Designing a minibinder against an Ilumatobacter universal stress protein

The target is a universal stress protein family protein from Ilumatobacter.

Target sequence: MNTPTPSTEPTATSTDRATVVLVDPTSPDGETSLDALHDADRHVLIVVLTSGRACNALRNRAHDQGVSVTSAAWSYLEEVALRVSRSGRVVGTIVASGPDAAYELISVVAEHPCERIVLPASTARIDRMLPRRLTRQTPVVVETAAFASA

Starting binder sequence: GSKINIFDDNGDEEDAIRIMRAIMKALVEIVQKYQKDDPDLPIRFVLFRGEKGGKRRYILILRGAPEDAVEELLEVLEKLVKKYPGFRFEREEV

Computed backbone of the complex, before any changes:
Amino acid sequence: MNTPTPSTEPTATSTDRATVVLVDPTSPDGETSLDALHDADRHVLIVVLTSGRACNALRNRAHDQGVSVTSAAWSYLEEVALRVSRSGRVVGTIVASGPDAAYELISVVAEHPCERIVLPASTARIDRMLPRRLTRQTPVVVETAAFASA
Amino acid sequence: GSKINIFDDNGDEEDAIRIMRAIMKALVEIVQKYQKDDPDLPIRFVLFRGEKGGKRRYILILRGAPEDAVEELLEVLEKLVKKYPGFRFEREEV
């Protein structure tokens, strides 16, 4: 017997592909990746790291709020997600706790349908080789945001 | 893995923010409790937020979480839903 509705299932799946955005709350240019979102980016996954130098601002936030670094990271991401979701986007948030930024991002795109990764202008402070490592290990388009001019 | 759907049929946006922050705080605390006893637990979670039929919908996906941890989270959700009319949730098999 035929499968009369296979086209609806694949079409719905393809329209849910996410743009993965890494944010770095420690760097003043760490949210430039959000500025690189297009109107066509209707599904966004926002990732923050809690390890390495990228988490210094989260450690300070955690100290000021009397919570764990992980809780501070989720609180930060909720604030970011609110801003991004006001444009009508579907917004996911992920706190990545592993020590290797490339591994964490590769894991995200392996677990979620994803069409591109946007890295902040401050990516070199996280891992200077991150764009190359991602490009080598995933077919997903990798883009690094420009520094903010203001 | 575990997938929890959260539906806000009549919630005020400020109430929705308050509830979701409480859920995520509880989840983090539960995860940290389990990871204190077993630091190598590979627990990952993601929270999606969006709309379906003009109403807010959230999807919480947990991977690598022990069943007891998921059950603790579900108990927290049951208490929160009582405080906020119009919120409901369901666990989905993954």
């Amino acid at each position: 017997m035929n499968t009369p509705t296979p086209s609806t299932e694949p079409t719905a799946t393809s329209t849910d592909r996410a743009t993965v955005v890494l944010v770095d709350p420690t760097s003043p240019d760490g949210e430039t990746s959000l500025d690189a979102l297009h109107d066509a980016d209707r599904h966004v996954l926002i990732v923050v790291l809690t390890s390495g130098r990228a988490c210094n601002a989260l450690r300070n936030r955690a100290h000021d709020q009397g919570v764990s670094v992980t809780s501070a990271a989720w609180s930060y991401l909720e604030e970011v997600a609110l801003r991004v979701s006001r444009s009508g986007r579907v917004v996911g948030t992920i706190v990545a706790s592993g020590p290797d930024a490339a591994y964490e991002l590769i894991s995200v795109v392996a677990e979620h349908p994803c069409e591109r990764i946007v890295l902040p202008a401050s990516t070199a402070r996280i891992d200077r080789m991150l764009p190359r490592r991602l490009t080598r290990q995933t077919p997903v388009v990798v883009e690094t945001a420009a520094f903010a001019s203001a | 893995g575990s997938k929890i759907n959260i539906f806000d049929d009549n919630g005020d946006e400020e109430d929705a923010i308050r509830i979701m922050r409480a859920i995520m705080k509880a989840l983090v605390e539960i995860v940290q409790k389990y990871q204190k006893d077993d630091p190598d637990l590979p627990i990952r979670f993601v929270l999606f937020r969006g709309e379906k039929g003009g109403k807010r919908r959230y999807i919480l996906i947990l991977r690598g979480a022990p069943e007891d941890a998921v059950e603790e989270l579900l108990e927290v959700l049951e208490k929160l839903v009582k405080k906020y009319p119009g919120f409901r949730f369901e666990r989905e098999e993954v």

Every structure here, and every verdict on whether binding rises, falls or holds, is computed rather than measured.

1. Assume M24K and F48D are introduced into the starting binder. Is binding predicted to drop? Yes, it is, and the starting design remains the current lead. Binder M24, in the first helix, rests against target W74, while F48, in the second strand, covers target L45 and G92. With charged side chains at both positions, the candidate has no reliable placement on the target, and neither replacement can be blamed separately.

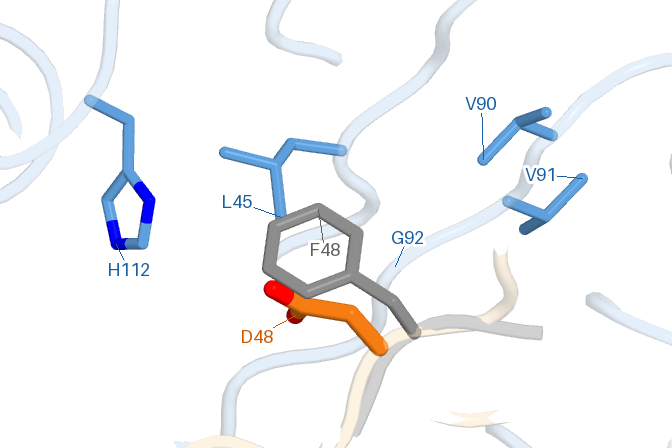
F48D overlaid on the earlier design's pose near target L45, G92 and H112, with the old side chain gray, the new one orange and target residues blue. These views use one predicted model apiece and draw its polar contacts as dashes; the discussion ignores those that don't recur across predictions.

2. In which direction does G53N shift predicted affinity? Downward, so the glycine stays. Binder G53 lies in a loop with no steady target contact, yet the asparagine candidate finds no convincing bound position. The contacts do not explain this, though the loop may need a backbone shape that glycine adopts more easily.

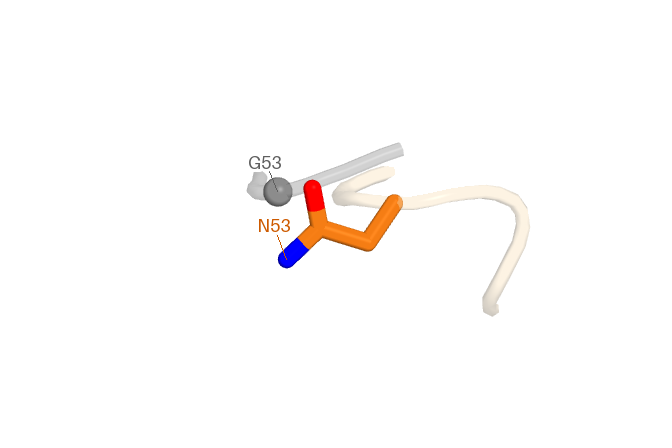
G53N in the binder, with no target residue close enough to draw.

3. Is the pair R21K and F45T harmful or helpful? Very helpful, by prediction, and this candidate becomes the current lead. In the binder's first helix, K21 lies against target E78 as the arginine did. In its second strand, T45 touches target W74 as the phenylalanine did. The partners are unchanged, so the cause is unclear. A smaller, strand-favoring threonine may fit better beside the bulky tryptophan, but this candidate cannot separate the replacements.

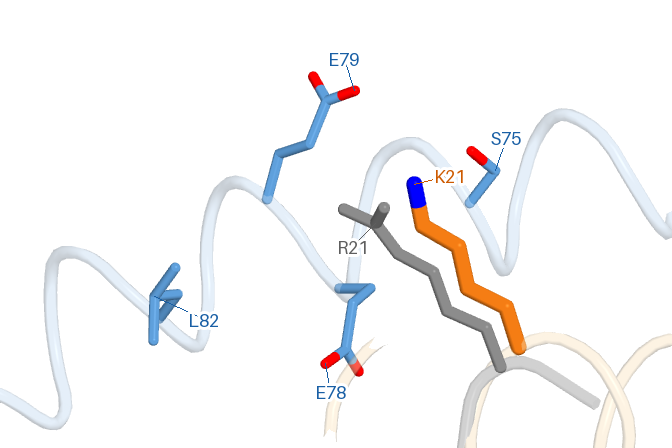
R21K beside target S75, E78, E79 and L82.

4. Would the binder bind better or worse after I17V? Better, according to the prediction, and the valine is carried forward. Binder I17, in the first helix, presses on target L82, whereas V17 only grazes target E78 and L82. Elsewhere, binder R49 gains contact with target S85, while binder V28 leaves target S71 and binder Q32 loses its hydrogen bond to target S68. The shorter side chain may let the helix settle differently, but the contacts show no obvious advantage.

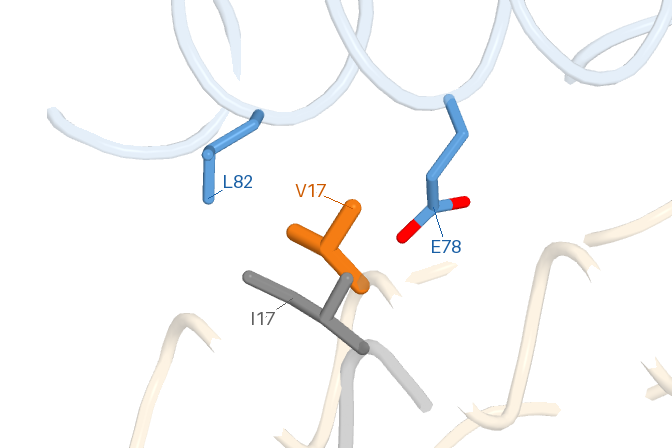
I17V beside target E78 and L82.

5. Is the effect of M24K alone on affinity positive, negative or null? The predicted effect is strongly negative, and the current lead stands. Binder M24 lays its flexible, nonpolar side chain against target W74, and with lysine there, no dependable complex emerges. In this sequence background, the charge seems to offer nothing that makes up for the methionine's packing.

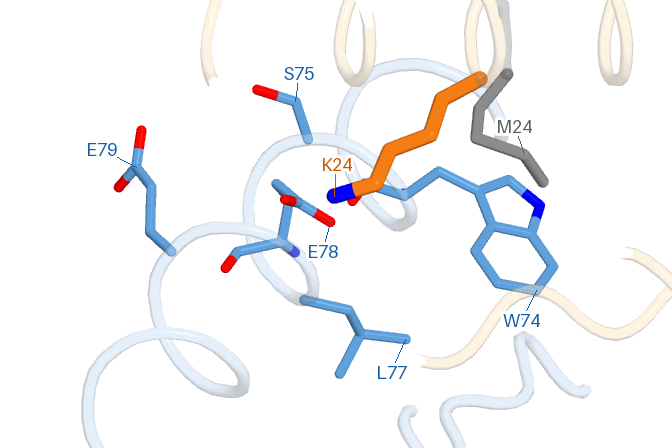
M24K overlaid on the earlier design's pose near target W74, L77 and E78.

6. Gain, loss or no change from M24K, Q32D and F48D together? A predicted gain, and all three enter the current lead. Binder position 24 trades packing on target W74 for a salt bridge with target E78. Farther along the helix, binder D32 hydrogen-bonds to target S68 and T70, which the glutamine only brushed. Binder D48 keeps the contact with target L45 and G92 and adds a hydrogen bond to target H43. The binder shifts, bringing its V28 onto target S71 and W74 and its V31 onto target T70, while its E13 leaves target L82 and R86 and its K21 leaves target S75. Since M24K alone fares badly, the lysine appears to need one or both aspartates, perhaps to support this new arrangement.

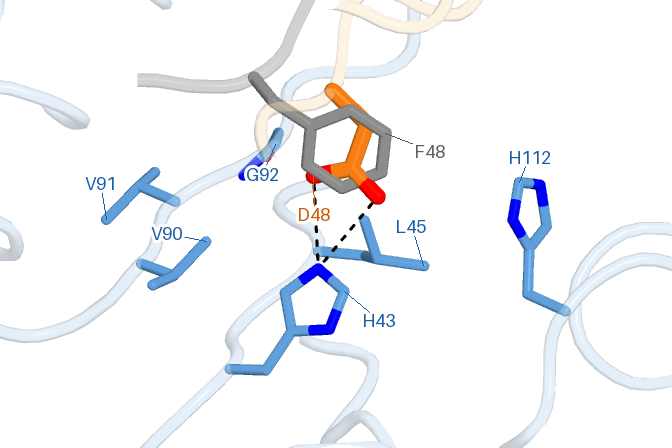
F48D among target H43, L45, G92 and H112.

7. Assume K24M, D32Q and D48Y are introduced. Is binding predicted to drop? Yes, steeply, and the candidate is set aside. Binder M24 returns to target W74 at the cost of the salt bridge, and binder Q32 bonds to target S68 but not T70. Binder Y48 spreads over target H43, L45, V90 and G92 without the aspartate's hydrogen bond. The pose moves, and binder R49 bonds to target E78 and V91, but binder V28, V31 and Q35 lose their respective contacts with target W74, T70 and S97. The current lead's polar network seems worth more than the broader packing.

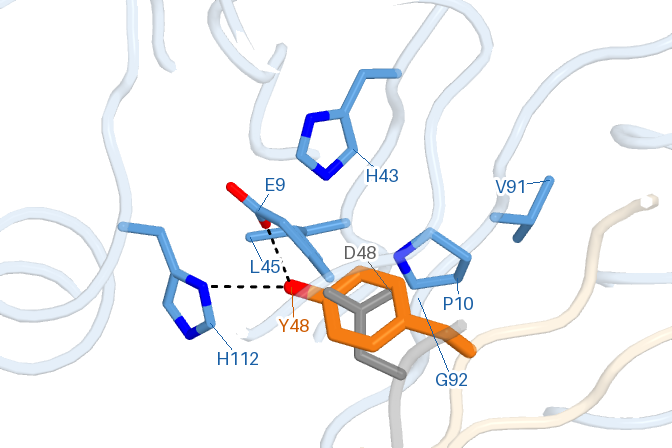
D48Y among target H43, L45, V91 and G92.

8. Which way do K24M, D32T and R44F move affinity? Far downward, the prediction says, so none is kept. In the current lead, binder R44 reaches from the second strand across target I94, A96 and S107 and forms salt bridges with target E104 and E111. Phenylalanine cannot pair with those acids, and the other replacements remove the charges at binder K24 and D32. The candidate cannot be placed with confidence, plausibly because several polar anchors are disturbed at once.

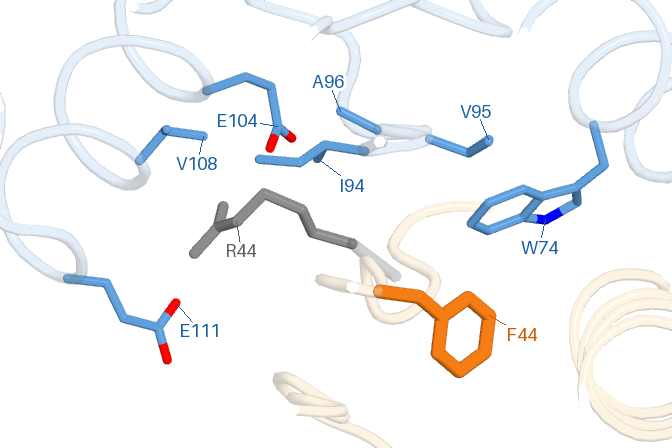
R44F overlaid on the earlier design's pose near target I94, A96, E104 and E111.

9. Is I43F harmful or helpful? It is predicted to be very harmful, and isoleucine stays. This binder loop residue hydrogen-bonds to target S97 through its backbone, both before and after the replacement. Binder L41 gains a bond to target S97 and binder R63 packs against target E111, while binder V46 loses target H112 and binder I61 loses target E111. The ring may unsettle nearby strands, but these exchanges hardly explain so large a loss.

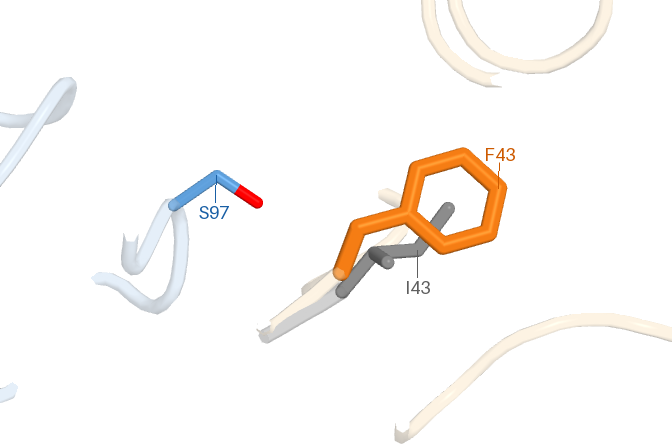
I43F beside target S97.

10. Would the binder bind better or worse after T45F? Worse, as modelled, so threonine is retained. Binder F45 keeps the backbone hydrogen bond to target V95 and the contact with W74, and adds packing against target T70 and V95. Binder R63 also settles against target E111, but binder R44 slips off target S107. Extra bulk apparently fits less well even though it touches more. This lone reversal suggests that F45T contributes to the gain in candidate 3.

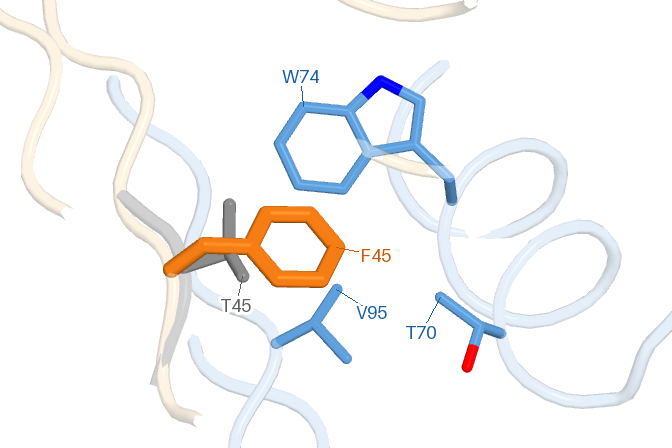
T45F beside target T70, W74 and V95.

11. Is the effect of V46L with L47A positive, negative or null? Strongly negative for predicted affinity, and the current lead is unchanged. Both sit in the binder's second strand. L46 meets target I94 and H112 as valine did, and A47 still touches target W74 and pairs with the backbone of T93, though with reduced hydrogen bonding. Binder T45 loses target W74, and binder I61 loses target E111. Alanine may leave the space beside the tryptophan underfilled, but V46L could share the blame.

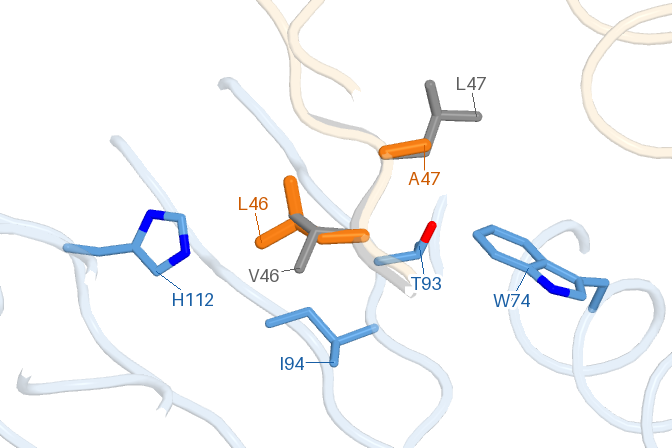
L47A and V46L beside target W74, T93, I94 and H112.

12. Gain, loss or no change from I43V, L47V and D48Y? A large computed loss, so none goes forward. Binder V43 and V47 preserve the backbone bonds to target S97 and T93, and V47 still touches target W74. Binder Y48 covers target L45 and G92 but lacks the hydrogen bond to H43. Binder V31, R44 and V46 also lose target T70, S107 and H112, respectively. Backbone pairing alone seems insufficient, although no single replacement is isolated as the cause.

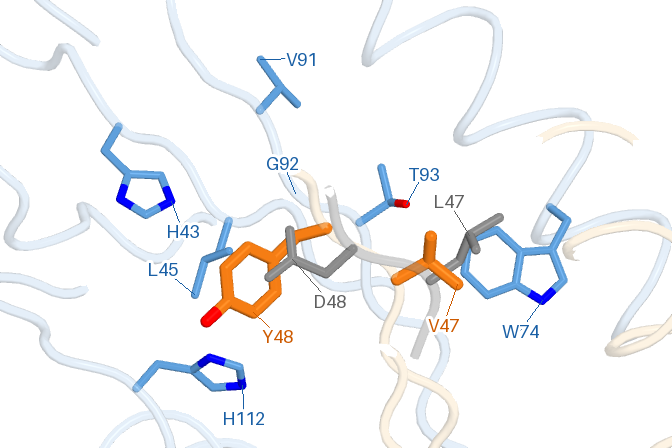
D48Y and L47V near target H43, L45, W74 and T93.

13. Assume D32T and L47Y are introduced. Is binding predicted to drop? Yes, by a wide margin, and the current lead holds. Binder T32 touches and bonds to target S68 but loses the bond to T70. Binder Y47 stays against target W74, with less hydrogen bonding to T93. Binder Q35 and L41 gain bonds to target T70 and S97, while binder V28, R44 and V46 come away from target T70, S107 and H112. The lost carboxylate, the bulky ring or both may be responsible.

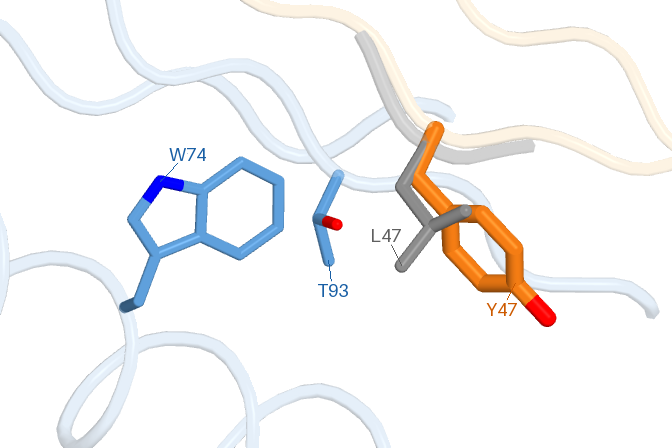
L47Y beside target W74 and T93.

14. In which direction do D32S, R44K and D48I shift affinity? Sharply downward, by prediction, and the candidate is dropped. The replaced binder residues all make polar links: D32 to target S68 and T70, R44 to target E104 and E111, and D48 to target H43. Serine is shorter, lysine offers fewer hydrogen-bonding directions, and isoleucine has no polar group. These changes could loosen all those sites, but there is no trustworthy bound structure to confirm it.

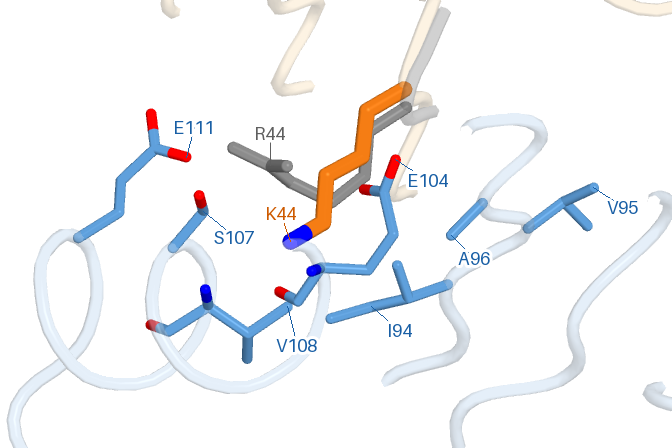
R44K overlaid on the earlier design's pose near target I94, E104, S107 and E111.

15. Is R44K alone harmful or helpful? Harmful to predicted binding, so arginine stays. Binder K44 still lies across target I94 and A96 and now hydrogen-bonds to S107, but the salt bridges to target E104 and E111 disappear. Positive charge alone appears insufficient here. Arginine's broad guanidinium group can probably span these glutamates in a way that lysine's compact amino group cannot.

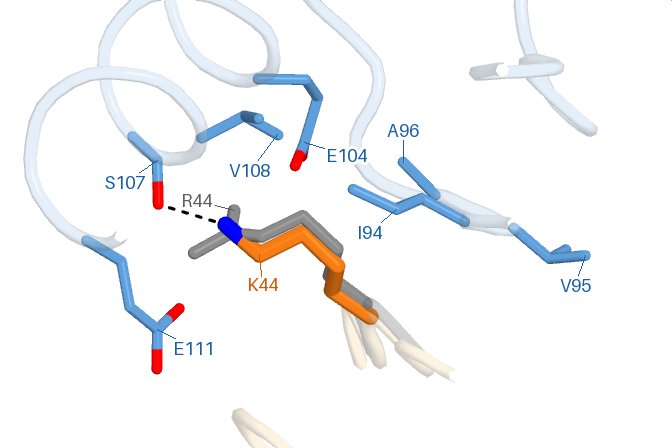
R44K among target I94, A96, E104, S107 and E111.

16. Would the binder bind better or worse after L27V? Neither, as binding is expected to be similar, and the current lead keeps its leucine. Either side chain at this position in the binder's first helix only skims target W74, which may explain the tolerance. Binder V31 loses target T70 and binder L47 loses some hydrogen bonding to target T93, at no evident cost.

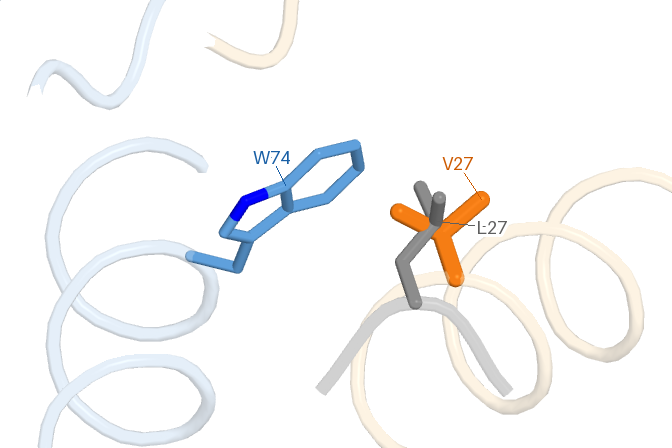
L27V beside target W74.

17. Is the combined effect of T45V, V46W and D48N positive, negative or null? Strongly negative for computed affinity, so none is adopted. In the current lead, binder T45 meets target W74 and V95, binder V46 meets target I94 and H112, and binder D48 bonds to target H43. The candidate has no well-defined bound position. Tryptophan may be too large for the valine's place, though the lost hydroxyl at position 45 or charge at 48 could also matter.

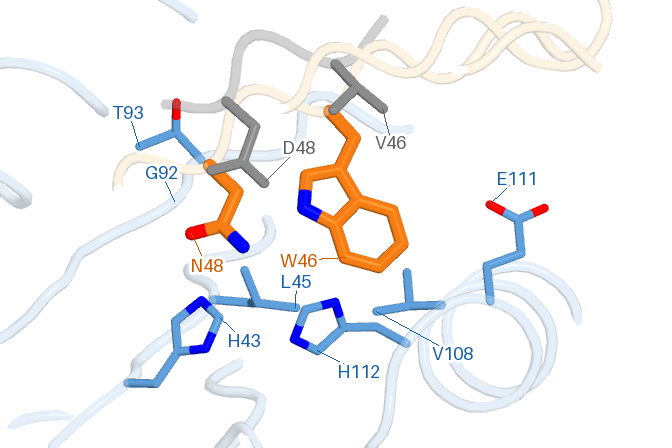
V46W and D48N overlaid on the earlier design's pose near target H43, L45, T93 and H112.

The best design overall is candidate 6, which is predicted to bind far better than the starting design. It carries I17V, R21K, M24K, Q32D, F45T and F48D.

Final binder sequence: GSKINIFDDNGDEEDAVRIMKAIKKALVEIVDKYQKDDPDLPIRTVLDRGEKGGKRRYILILRGAPEDAVEELLEVLEKLVKKYPGFRFEREEV

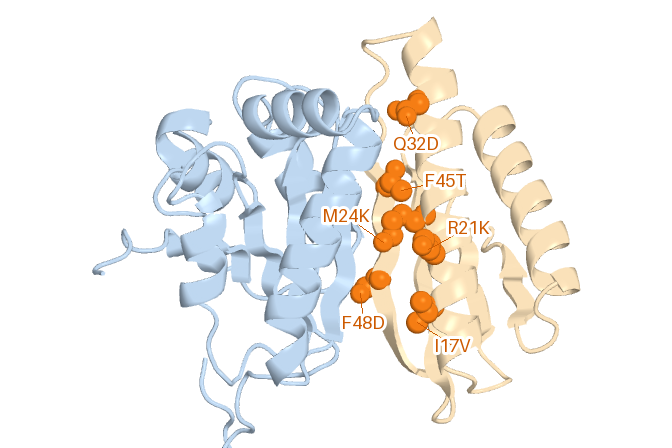
The whole final complex, with the target pale blue, the binder pale orange and side chains that differ from the start as orange spheres.

What does this target want from a binder? The predictions favor a strand laid along the target's own, with the backbone of binder positions 43, 45 and 47 bonded to target S97, V95 and T93. Along this stretch they prefer moderately sized side chains: isoleucine at 43, threonine at 45 and leucine at 47 beside target W74, and valine at 46 against target I94 and H112. The evidence for 46 and 47 comes only from combined replacements. Binder position 44 does best with arginine, which reaches target E104 and E111, while binder I61 and R63 also engage the latter.

The predictions also favor a set of charged binder residues taken together: K24 for target E78, D32 for target S68 and T70, and D48 for target H43. Binder V28 and V31 supply compact nonpolar packing around target T70, and valine is preferred to isoleucine at binder position 17. Position 27 accepts leucine or valine.

On the binder, the predictions argue against phenylalanine at 43 or 45, lysine at 44, asparagine at 53, and K24 without the accompanying aspartates. Combinations that bring aromatic rings into positions 44, 46, 47 or 48 also fare badly. Against this surface, the predictions favor well-placed polar groups and modest side chains over added bulk.